# Reading a Cystatin Surface, One Replacement at a Time

The surface this binder covers is built from three neighboring pieces of the target: a glycine-rich loop near the start of the chain, a strand that runs into a tight loop, and a short proline- and tyrosine-containing stretch further along. The target is a cystatin-A-like protein from the mussel *Mytilus*, a relative of the cystatins that inhibit papain-like proteases. Every structure and every outcome below comes from computation; nothing here has been measured at the bench.

Target sequence: MADIIIGGYEDEQRSDVEVQALVDNNPEMRTDVQRARHGIDPGHMTSLTYRRQIVAGTNFIVKVFTENNEYLLLFIFQSLPYTKEQPKLTSLRVTSAIETF

Starting binder, 83 residues: GDEDLLEKFSGLSERERRRIFNRFLENMQKILDRLVEEGKISEENIKKFERILRRFSEAFSQGDVEALVEALEEYKELMREIQ

Predicted structure:
């Protein structure tokens, strides 16, 4: 694939209550982050900004600030509402306060 | 027709194309959710609809105009079948 066009993702925008709920309302999200961080518990994760891509469902990239004073990008998939599935962490990476994505 | 839409789409900046395409796909997702909620679509056609959504997203990410046209034709066929 020549140049991965990050086509389909909207520009980074400030978080809102619905995106914060995406992080907060899935009881497994914190545990999944802890596992991907090799046991480091993030505590509460405050969503700062995000990007989204519509597929069959929605892929989100959410920048969060943790209780360990770390910034993470969470890659989250939210299925279509009729499936009644919880949002799922698909990957994450460490980032910084100033990195734009 | 479809060629006019693609021509206008090509003339936009990358940022504008992403915004318009996401709105288009979001509208398609809303249509699917409504059809499911109203019981107007079979389980088989739900799966076809979802596959078409994924093909649109993949084709757009790759910049593959031919694949976008093919996905659009599949969508038109599906919508005729649902009626």
């Amino acid at each position: 694939m020549a140049d991965i066009i990050i086509g389909g993702y909207e520009d980074e925008q400030r978080s809102d209550v619905e995106v914060q709920a995406l992080v907060d309302n899935n009881p497994e999200m914190r545990t999944d982050v802890q596992r991907a961080r090799h046991g480091i518990d993030p505590g509460h994760m405050t969503s700062l900004t995000y990007r989204r891509q519509i597929v069959a469902g929605t892929n989100f990239i959410v920048k969060v600030f943790t209780e360990n004073n770390e910034y993470l990008l969470l890659f989250i998939f939210q299925s279509l509402p009729y499936t009644k599935e919880q949002p799922k962490l698909t990957s994450l990476r460490v980032t910084s306060a100033i990195e734009t994505f | 027709g479809d060629e006019d839409l693609l021509e206008k789409f090509s003339g936009l900046s990358e940022r504008e194309r992403r915004r318009i395409f996401n709105r288009f796909l979001e509208n398609m997702q809303k249509i699917l959710d409504r059809l499911v909620e109203e019981g107007k679509i079979s389980e088989e056609n739900i799966k076809k609809f979802e596959r078409i959504l994924r093909r649109f997203s993949e084709a757009f990410s790759q910049g593959d105009v031919e694949a976008l046209v093919e996905a659009l034709e599949e969508y038109k066929e599906l919508m005729r079948e649902i009626q």

On the target, the three pieces are G7 to D11, then R51 to T58, then L80 to Y82. The binder covers them with two helices. From helix 2, R15 and R18 form salt bridges with the target's D11, N22 hydrogen-bonds to the backbone of G8, L25 rests against I54, E26 pairs with R52, and Q29 reaches the loop around G57. D33 and V36 sit near P81 and Y82. From helix 3, I46 and E50 meet Y82, L53 covers A56, S57 lies against V55, and F60 and S61 approach G7.

Each candidate below starts from the current lead, which at first is the starting binder. A candidate takes over the lead only if it is predicted to bind better.

## 1. Q29→V + S61→N

The binder with Q29→V + S61→N is predicted to be a weaker hit than the current lead. In the lead, Q29 on helix 2 touches the target's I54, G57 and L80 and hydrogen-bonds to the backbone of G57, while S61 on helix 3 hydrogen-bonds to the backbone of G7. The model doesn't place either new side chain reliably, so their contacts can't be read. Valine cannot make glutamine's side-chain hydrogen bond, which may be part of the cost, but the two replacements were made together and can't be separated. The lead stays.

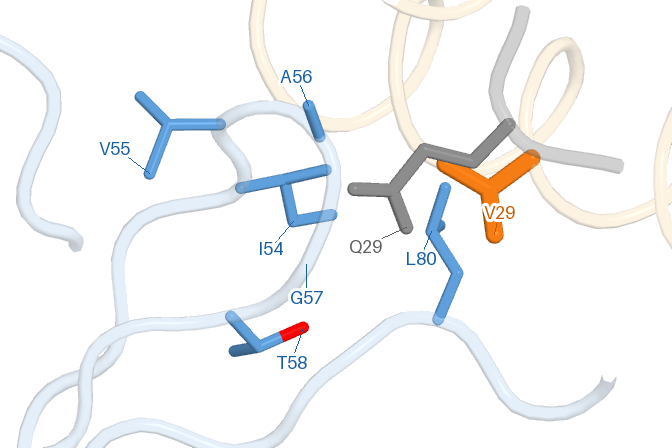
Close-up of Q29→V near the target's I54, V55, A56, G57, T58 and L80, with the old side chain gray, the new one orange and the target's residues blue. In every panel, a dashed line is a polar contact in that particular model; the text counts only contacts that most of the models share.

## 2. L25→E

Taken alone, the L25→E variant may well bind the target less tightly than the current lead, according to the model. L25 sits mid-helix 2, with its greasy side chain against the target's I54. The glutamate that replaces it has no dependable modelled position. The likely reason is simple: a negative charge is a poor partner for isoleucine, which offers it nothing to pair with. The lead is unchanged.

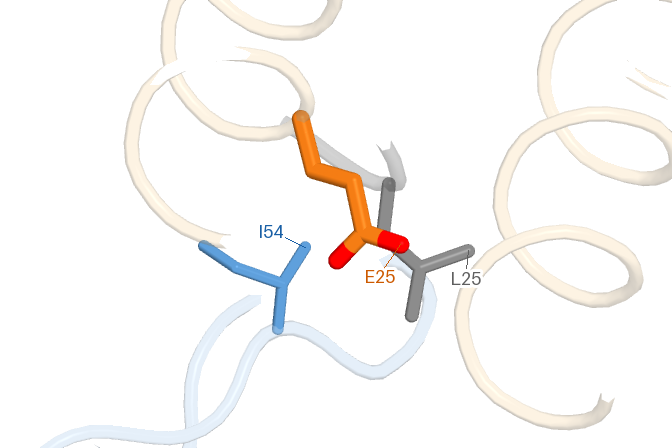
Close-up of L25→E beside the target's I54.

## 3. R54→N + S61→V

For R54→N + S61→V, the predicted outcome is a large gain of affinity. Both positions are on helix 3. In the lead, the long R54 side chain only grazes the target's A56; N54 instead hydrogen-bonds to the backbone of A56. At position 61, serine's hydrogen bond to the backbone of G7 is given up, and valine makes light contact with I5, G7, G8 and Q53.

Neighbors gain too: Q29 now hydrogen-bonds to the backbone of V55, and S57 to Q53. The new polar contacts around the A56 loop probably help, but the pair was tested as a unit, so neither replacement can claim the gain. This candidate becomes the current lead, carrying N54 and V61.

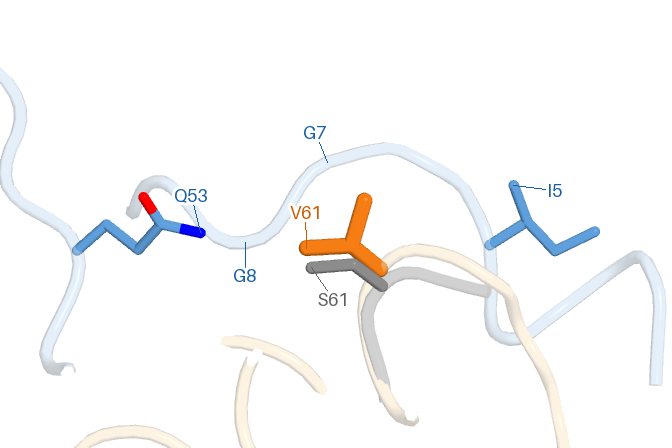
Close-up of S61→V near the target's I5, G7, G8 and Q53.

## 4. R15→S

With R15→S, the binder is predicted to outperform the current lead. R15, near the start of helix 2, packs against the target's D11 and forms a salt bridge with it. Serine is much shorter and uncharged, yet it keeps a hydrogen bond to D11, and the neighboring R18 now also packs on G8.

Losing a salt bridge would normally look like a cost. One plausible inference is that R15's charge was partly redundant, since the binder's R18 also pairs with D11. The contacts don't settle the matter. S15 is carried forward in the new lead.

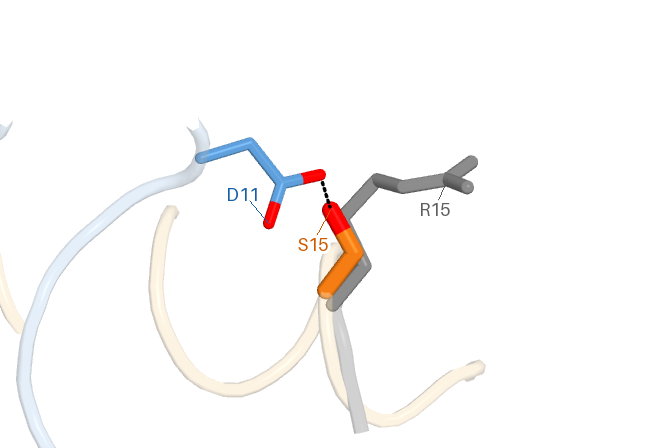
Close-up of R15→S beside the target's D11.

## 5. E50→P + N54→R

Versus the current lead, the E50→P + N54→R variant is probably much the weaker binder, by the model's estimate. E50 on helix 3 touches the target's A56, L80 and Y82 and hydrogen-bonds to Y82. One turn along, N54 holds the backbone of A56. The second replacement restores the arginine of the starting binder.

Neither new side chain is placed with any certainty. Proline is a poor fit inside a helix, because its backbone cannot make the usual helical hydrogen bond, so a disturbed helix 3 is a reasonable suspicion. The share owed to R54 remains unknown. The lead holds.

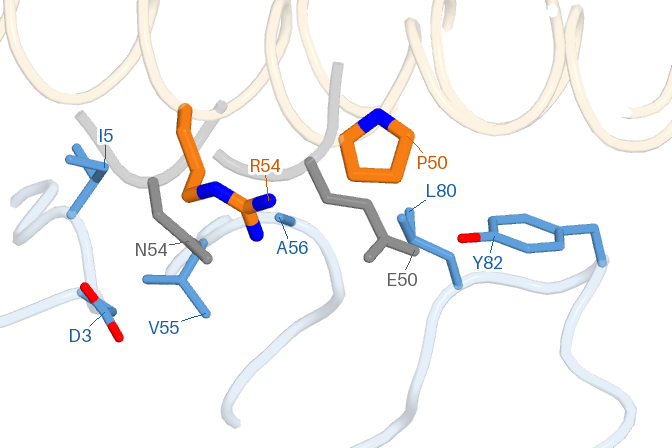
Close-up of E50→P + N54→R near the target's D3, I5, V55, A56, L80 and Y82.

## 6. E26→D

The binder with E26→D is predicted to be a far weaker hit than the current lead. E26 on helix 2 forms a salt bridge with the target's R52. Aspartate carries the same charge on a side chain one carbon shorter, and in the model it makes only slight contact with R52 and I54, with the salt bridge gone. Q29 picks up packing on G57, which evidently doesn't compensate. The inference is that reach matters here as well as charge. The lead keeps E26.

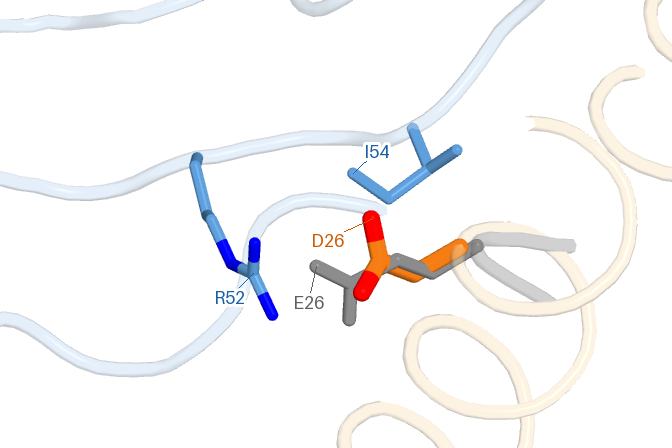
Close-up of E26→D near the target's R52 and I54.

## 7. L25→A

Taken alone, the L25→A variant may well bind the target less tightly than the current lead, again as a prediction. Position 25 returns, this time with a small apolar residue. Alanine still touches the target's I54, and there are even gains nearby: N54 packs on A56, and S57 hydrogen-bonds to the backbone of I54.

The contact survives in name, but alanine has far less surface to bury than leucine, which probably explains the loss. The lead stays as it was.

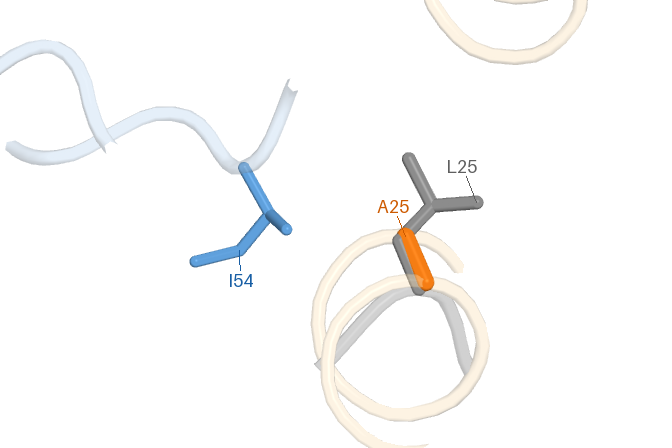
Close-up of L25→A beside the target's I54.

## 8. L53→R

For L53→R, the predicted outcome is a large loss of affinity. L53 sits on the face of helix 3 that covers the target's A56. Arginine is longer and positively charged, and the model gives no reliable account of where it goes. A bulky charged group is probably a bad match for a spot where leucine meets the small, apolar A56. The lead is kept.

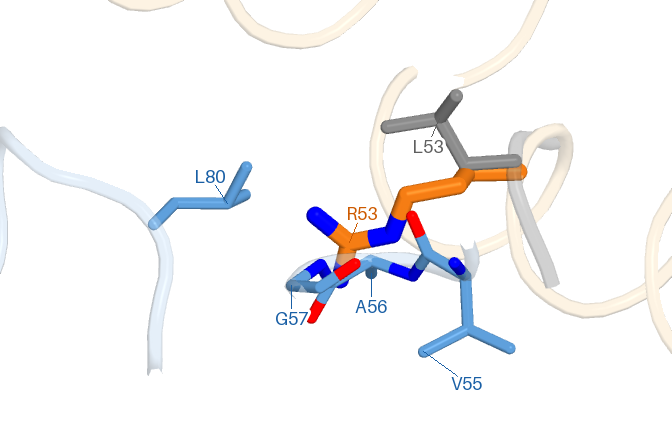
Close-up of L53→R, with the variant laid onto the earlier design's pose, near the target's V55, A56, G57 and L80.

## 9. N22→L

With N22→L, the binder is predicted to underperform the current lead by a wide margin. N22 on helix 2 hydrogen-bonds to the backbone of the target's G8 and I54 and packs on E10 and I54. Leucine, similar in size, keeps the packing on both residues but cannot make either hydrogen bond. R18 also loses its packing on G8, while S57 gains a hydrogen bond to the backbone of I54.

The polar side chain therefore seems to be what counts at this position, more than the surface it covers. N22 remains in the lead.

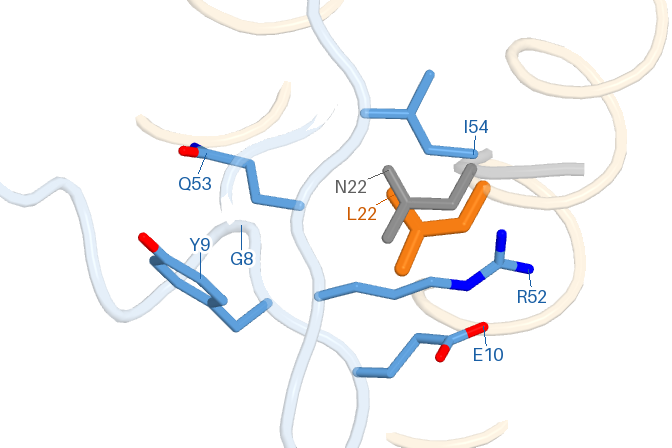
Close-up of N22→L near the target's G8, Y9, E10, R52, Q53 and I54.

## 10. R18→Q + N54→Y

Versus the current lead, the R18→Q + N54→Y variant is probably much the weaker binder, the model suggests. R18 on helix 2 forms a salt bridge with the target's D11, hydrogen-bonds to the backbone of Y9 and packs on G8, though it also lies near the like-charged R51. Glutamine instead hydrogen-bonds to the backbone of G8 and packs on G8 and E10. At position 54, tyrosine packs on V55 and A56 but drops asparagine's hydrogen bond to the A56 backbone.

N22 also loses its two backbone hydrogen bonds, gaining one to E10. Uncharged glutamine cannot replace the salt bridge, a likely part of the loss, though the two replacements can't be untangled. The lead is unchanged.

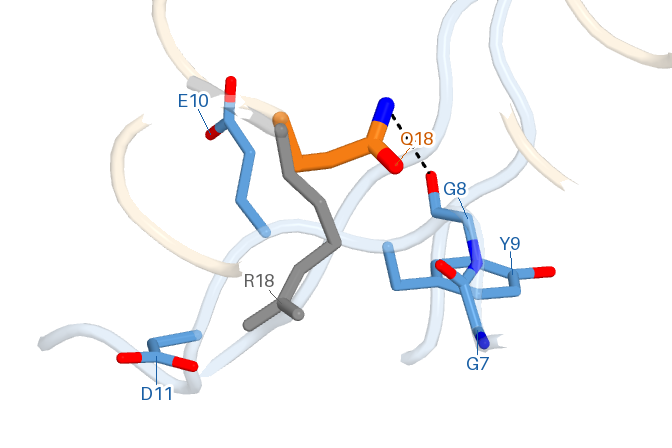
Close-up of R18→Q near the target's G7, G8, Y9, E10 and D11.

## 11. N22→Y + N54→Y

The binder with N22→Y + N54→Y is predicted to be a far weaker hit than the current lead. Y22 keeps a hydrogen bond to the backbone of the target's G8 and packs on E10, Q53 and I54, but the bond to the I54 backbone is lost. Y54 packs on D3, I5 and V55, again without the hydrogen bond to A56.

There are gains elsewhere, including D33 to the backbone of Y82, but R18 loses its packing on G8 and its hydrogen bond to the backbone of Y9. Two bulky rings may be displacing well-fitted polar contacts; which ring does more harm is unclear. Both asparagines stay in the lead.

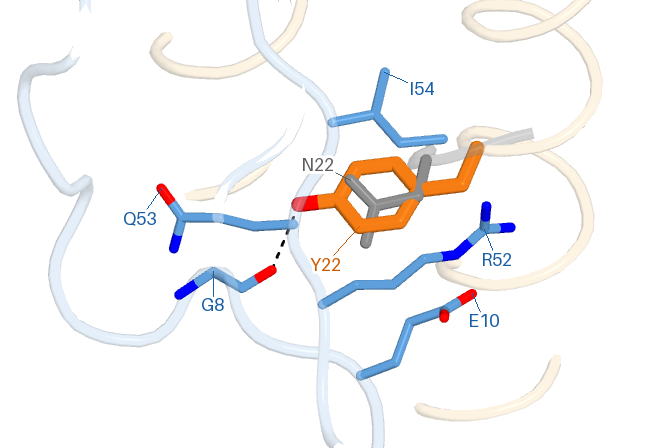
Close-up of N22→Y near the target's G8, E10, R52, Q53 and I54.

## 12. L25→K + S57→A

Taken together, L25→K + S57→A may well make a binder that holds the target far less tightly than the current lead, in the model's view. L25 packs on the target's I54, and S57 on helix 3 packs on V55. Neither replacement has a modelled position worth interpreting. A charged lysine facing isoleucine is an unfavorable swap for leucine and probably contributes, while the effect of A57 can't be isolated. The lead stands.

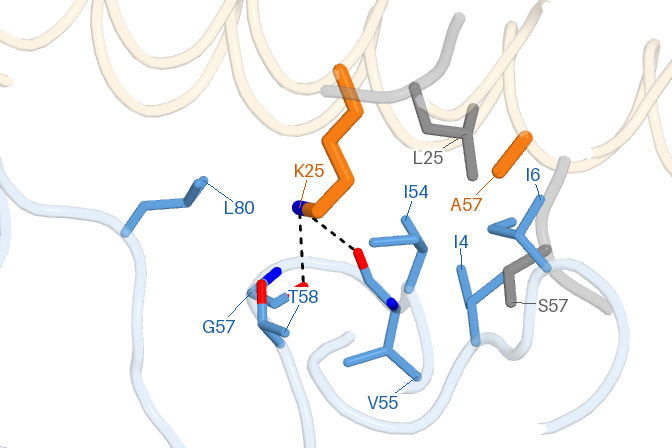
Close-up of L25→K + S57→A near the target's I4, I6, I54, V55, G57, T58 and L80.

## 13. L53→Y

For L53→Y, the predicted outcome is a large loss of affinity. This is the helix 3 position over the target's A56 again, now with an aromatic residue. As with arginine, the model can't settle on a credible placement. Tyrosine is bulkier than leucine and adds a polar hydroxyl, so a shortage of room is one possible reason. L53 is retained.

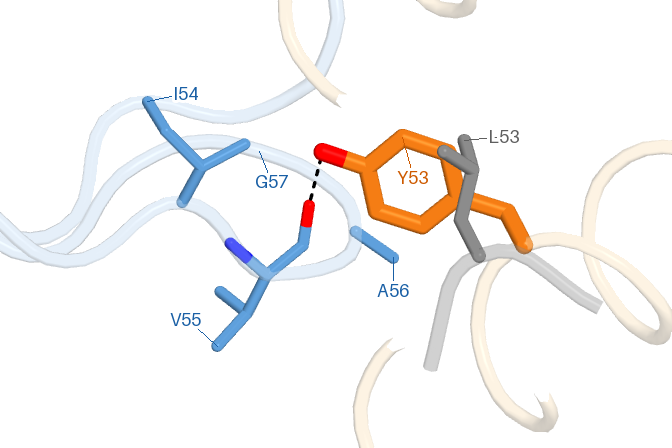
Close-up of L53→Y near the target's I54, V55, A56 and G57.

## 14. R18→I + L53→F

With R18→I + L53→F, the binder is predicted to fall far short of the current lead. I18 packs on the target's G8 and E10 but loses both the salt bridge with D11 and the hydrogen bond to the backbone of Y9. F53 touches more of the loop than leucine did, reaching I54, V55 and A56.

Around them, E50 loses its packing on A56 and Y82, and N22 its hydrogen bond to the I54 backbone, while L32 gains contact with Y82. The lost charge pairing at D11 is a likely factor, but the blame can't be divided. The lead stays.

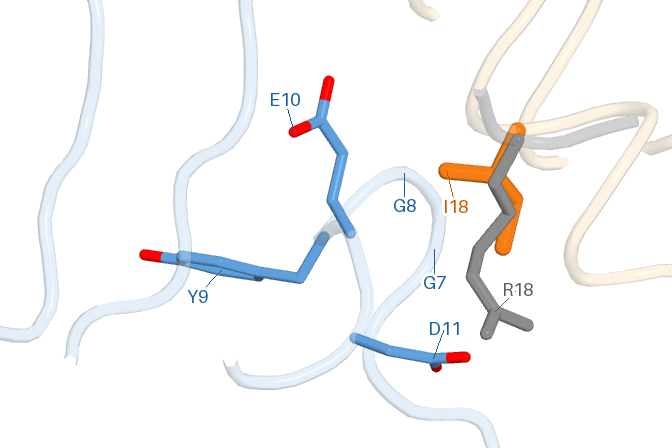
Close-up of R18→I near the target's G7, G8, Y9, E10 and D11.

## 15. I46→V + S57→D

Versus the current lead, the I46→V + S57→D variant is probably the weaker binder, as computed. V46 on helix 3 still packs on the target's Y82, with a slightly smaller side chain. D57 hydrogen-bonds to Q53 and packs on Q53 and V55, so locally it looks well engaged.

The visible costs are elsewhere: R18 loses its salt bridge with D11, N22 its hydrogen bond to the I54 backbone, and E50 its packing on Y82. Those losses may account for the result, but the contacts don't show which replacement causes them. The lead is unchanged.

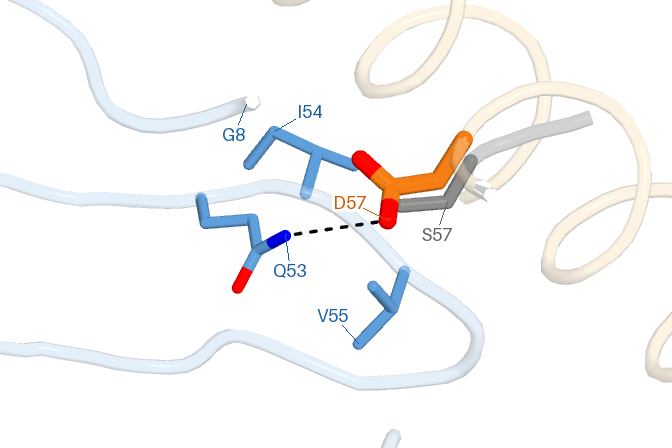
Close-up of S57→D near the target's G8, Q53, I54 and V55.

## 16. L53→P + F60→A

The binder with L53→P + F60→A is predicted to be a far weaker hit than the current lead. P53 packs on the target's V55 rather than A56. F60, further along helix 3, only skims G7 in the lead, and A60 packs on I6 instead. Q29 loses its packing on I54, and E50 its packing on A56. Proline within a helix is again a plausible culprit, though F60→A may contribute. The lead remains.

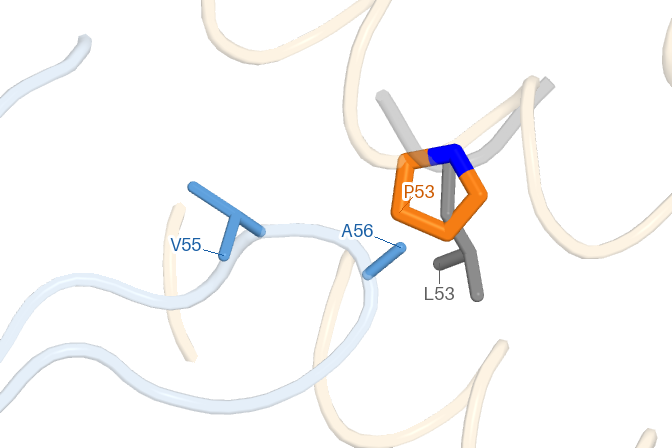
Close-up of L53→P near the target's V55 and A56.

## 17. D33→V

Taken alone, the D33→V variant may well bind the target more tightly than the current lead, the model predicts. D33, toward the end of helix 2, packs on the target's P81. Valine packs on both P81 and Y82, and the binder's L32 also gains contact with Y82. E50 gives up its packing on L80 and Y82.

An apolar side chain probably suits proline and the tyrosine ring better than a charged one. V33 joins N54, V61 and S15 in the new lead.

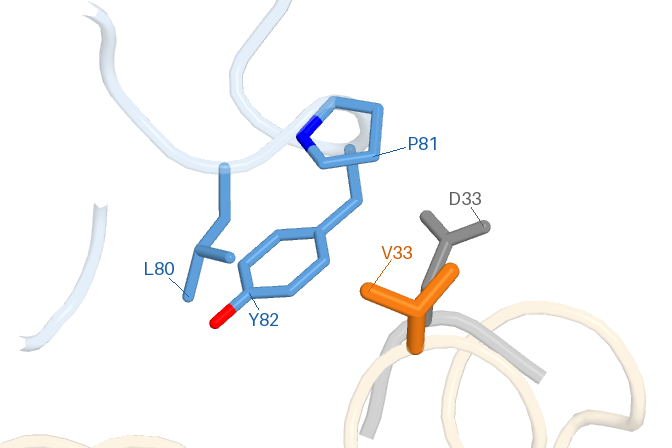
Close-up of D33→V near the target's L80, P81 and Y82.

## 18. V36→Y

For V36→Y, the predicted outcome is no real change in affinity. V36 on helix 2 packs on the target's Y82, and so does the tyrosine that replaces it. The larger aromatic side chain brings no additional recorded contact, which fits the flat result. The lead keeps valine.

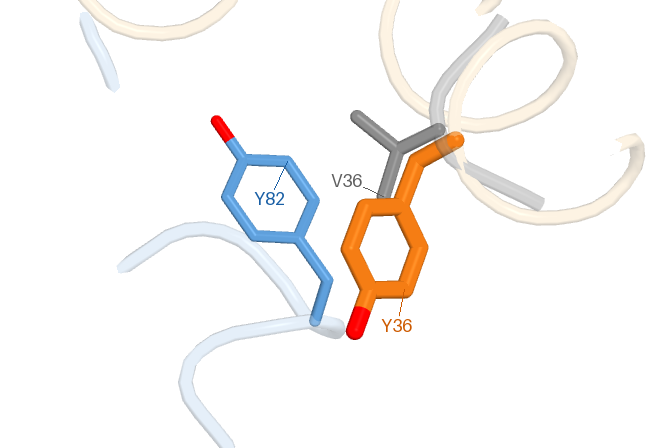
Close-up of V36→Y beside the target's Y82.

## 19. V36→I

With V36→I, the binder is predicted to perform about like the current lead. Isoleucine adds one carbon to valine and packs on the target's Y82 just as before. This position seems tolerant of different side chains that can lie against the ring. The lead is again unchanged.

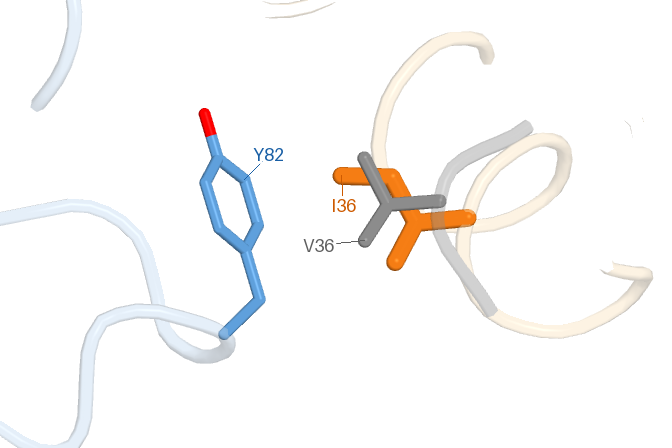
Close-up of V36→I beside the target's Y82.

## The best design

The overall best is the lead set by D33→V. It differs from the starting binder by R15→S, D33→V, R54→N and S61→V, and is predicted to bind far better than that start.

Final binder: GDEDLLEKFSGLSESERRRIFNRFLENMQKILVRLVEEGKISEENIKKFERILNRFSEAFVQGDVEALVEALEEYKELMREIQ

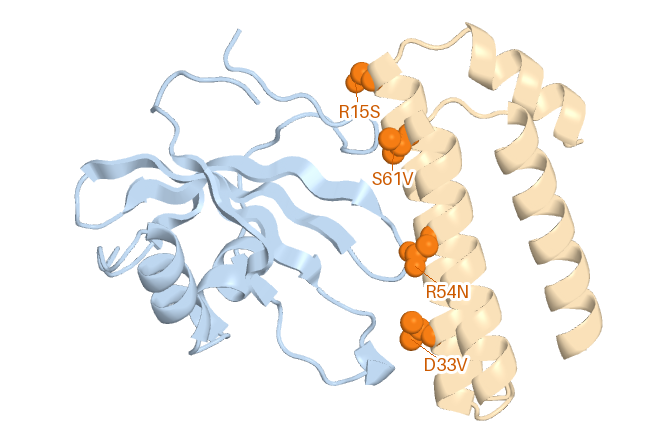
The whole final complex, with the target pale blue, the binder pale orange and the side chains that differ from the start shown as orange spheres.

## What this target wants from a binder

The predictions favor a binder that treats the three pieces of this surface differently. At the glycine-rich loop, they favor a positive charge at binder position 18 to pair with the target's D11; both uncharged versions fared far worse, though each came with a second replacement. One arginine there appears to be enough, since serine at position 15 did better than arginine. Position 22 wants asparagine, whose side chain bonds to the backbone of G8 and I54. Leucine alone was far worse there, and tyrosine did no better in combination.

Along the strand, position 25 wants a full-sized apolar side chain against I54: alanine and glutamate each lost alone, and lysine lost in a pair. Position 26 wants glutamate, long enough to reach R52. At the A56 loop, position 53 favors leucine; arginine and tyrosine failed alone, and phenylalanine and proline failed in combinations. Asparagine at position 54 looks favorable for its hydrogen bond to the A56 backbone, but it was only ever tested with partners, as were the changes at 29, 46, 50, 57, 60 and 61.

Near P81 and Y82, the predictions favor apolar contact. Valine beats aspartate at position 33, while position 36 accepts valine, isoleucine or tyrosine about equally.

What to avoid follows from this: charges facing I54 or A56, proline within helix 3, and trading a well-placed hydrogen bond or salt bridge for extra packing. Several losing candidates touched the target in plenty of places, so the number of contacts is a poor guide without asking which ones were given up.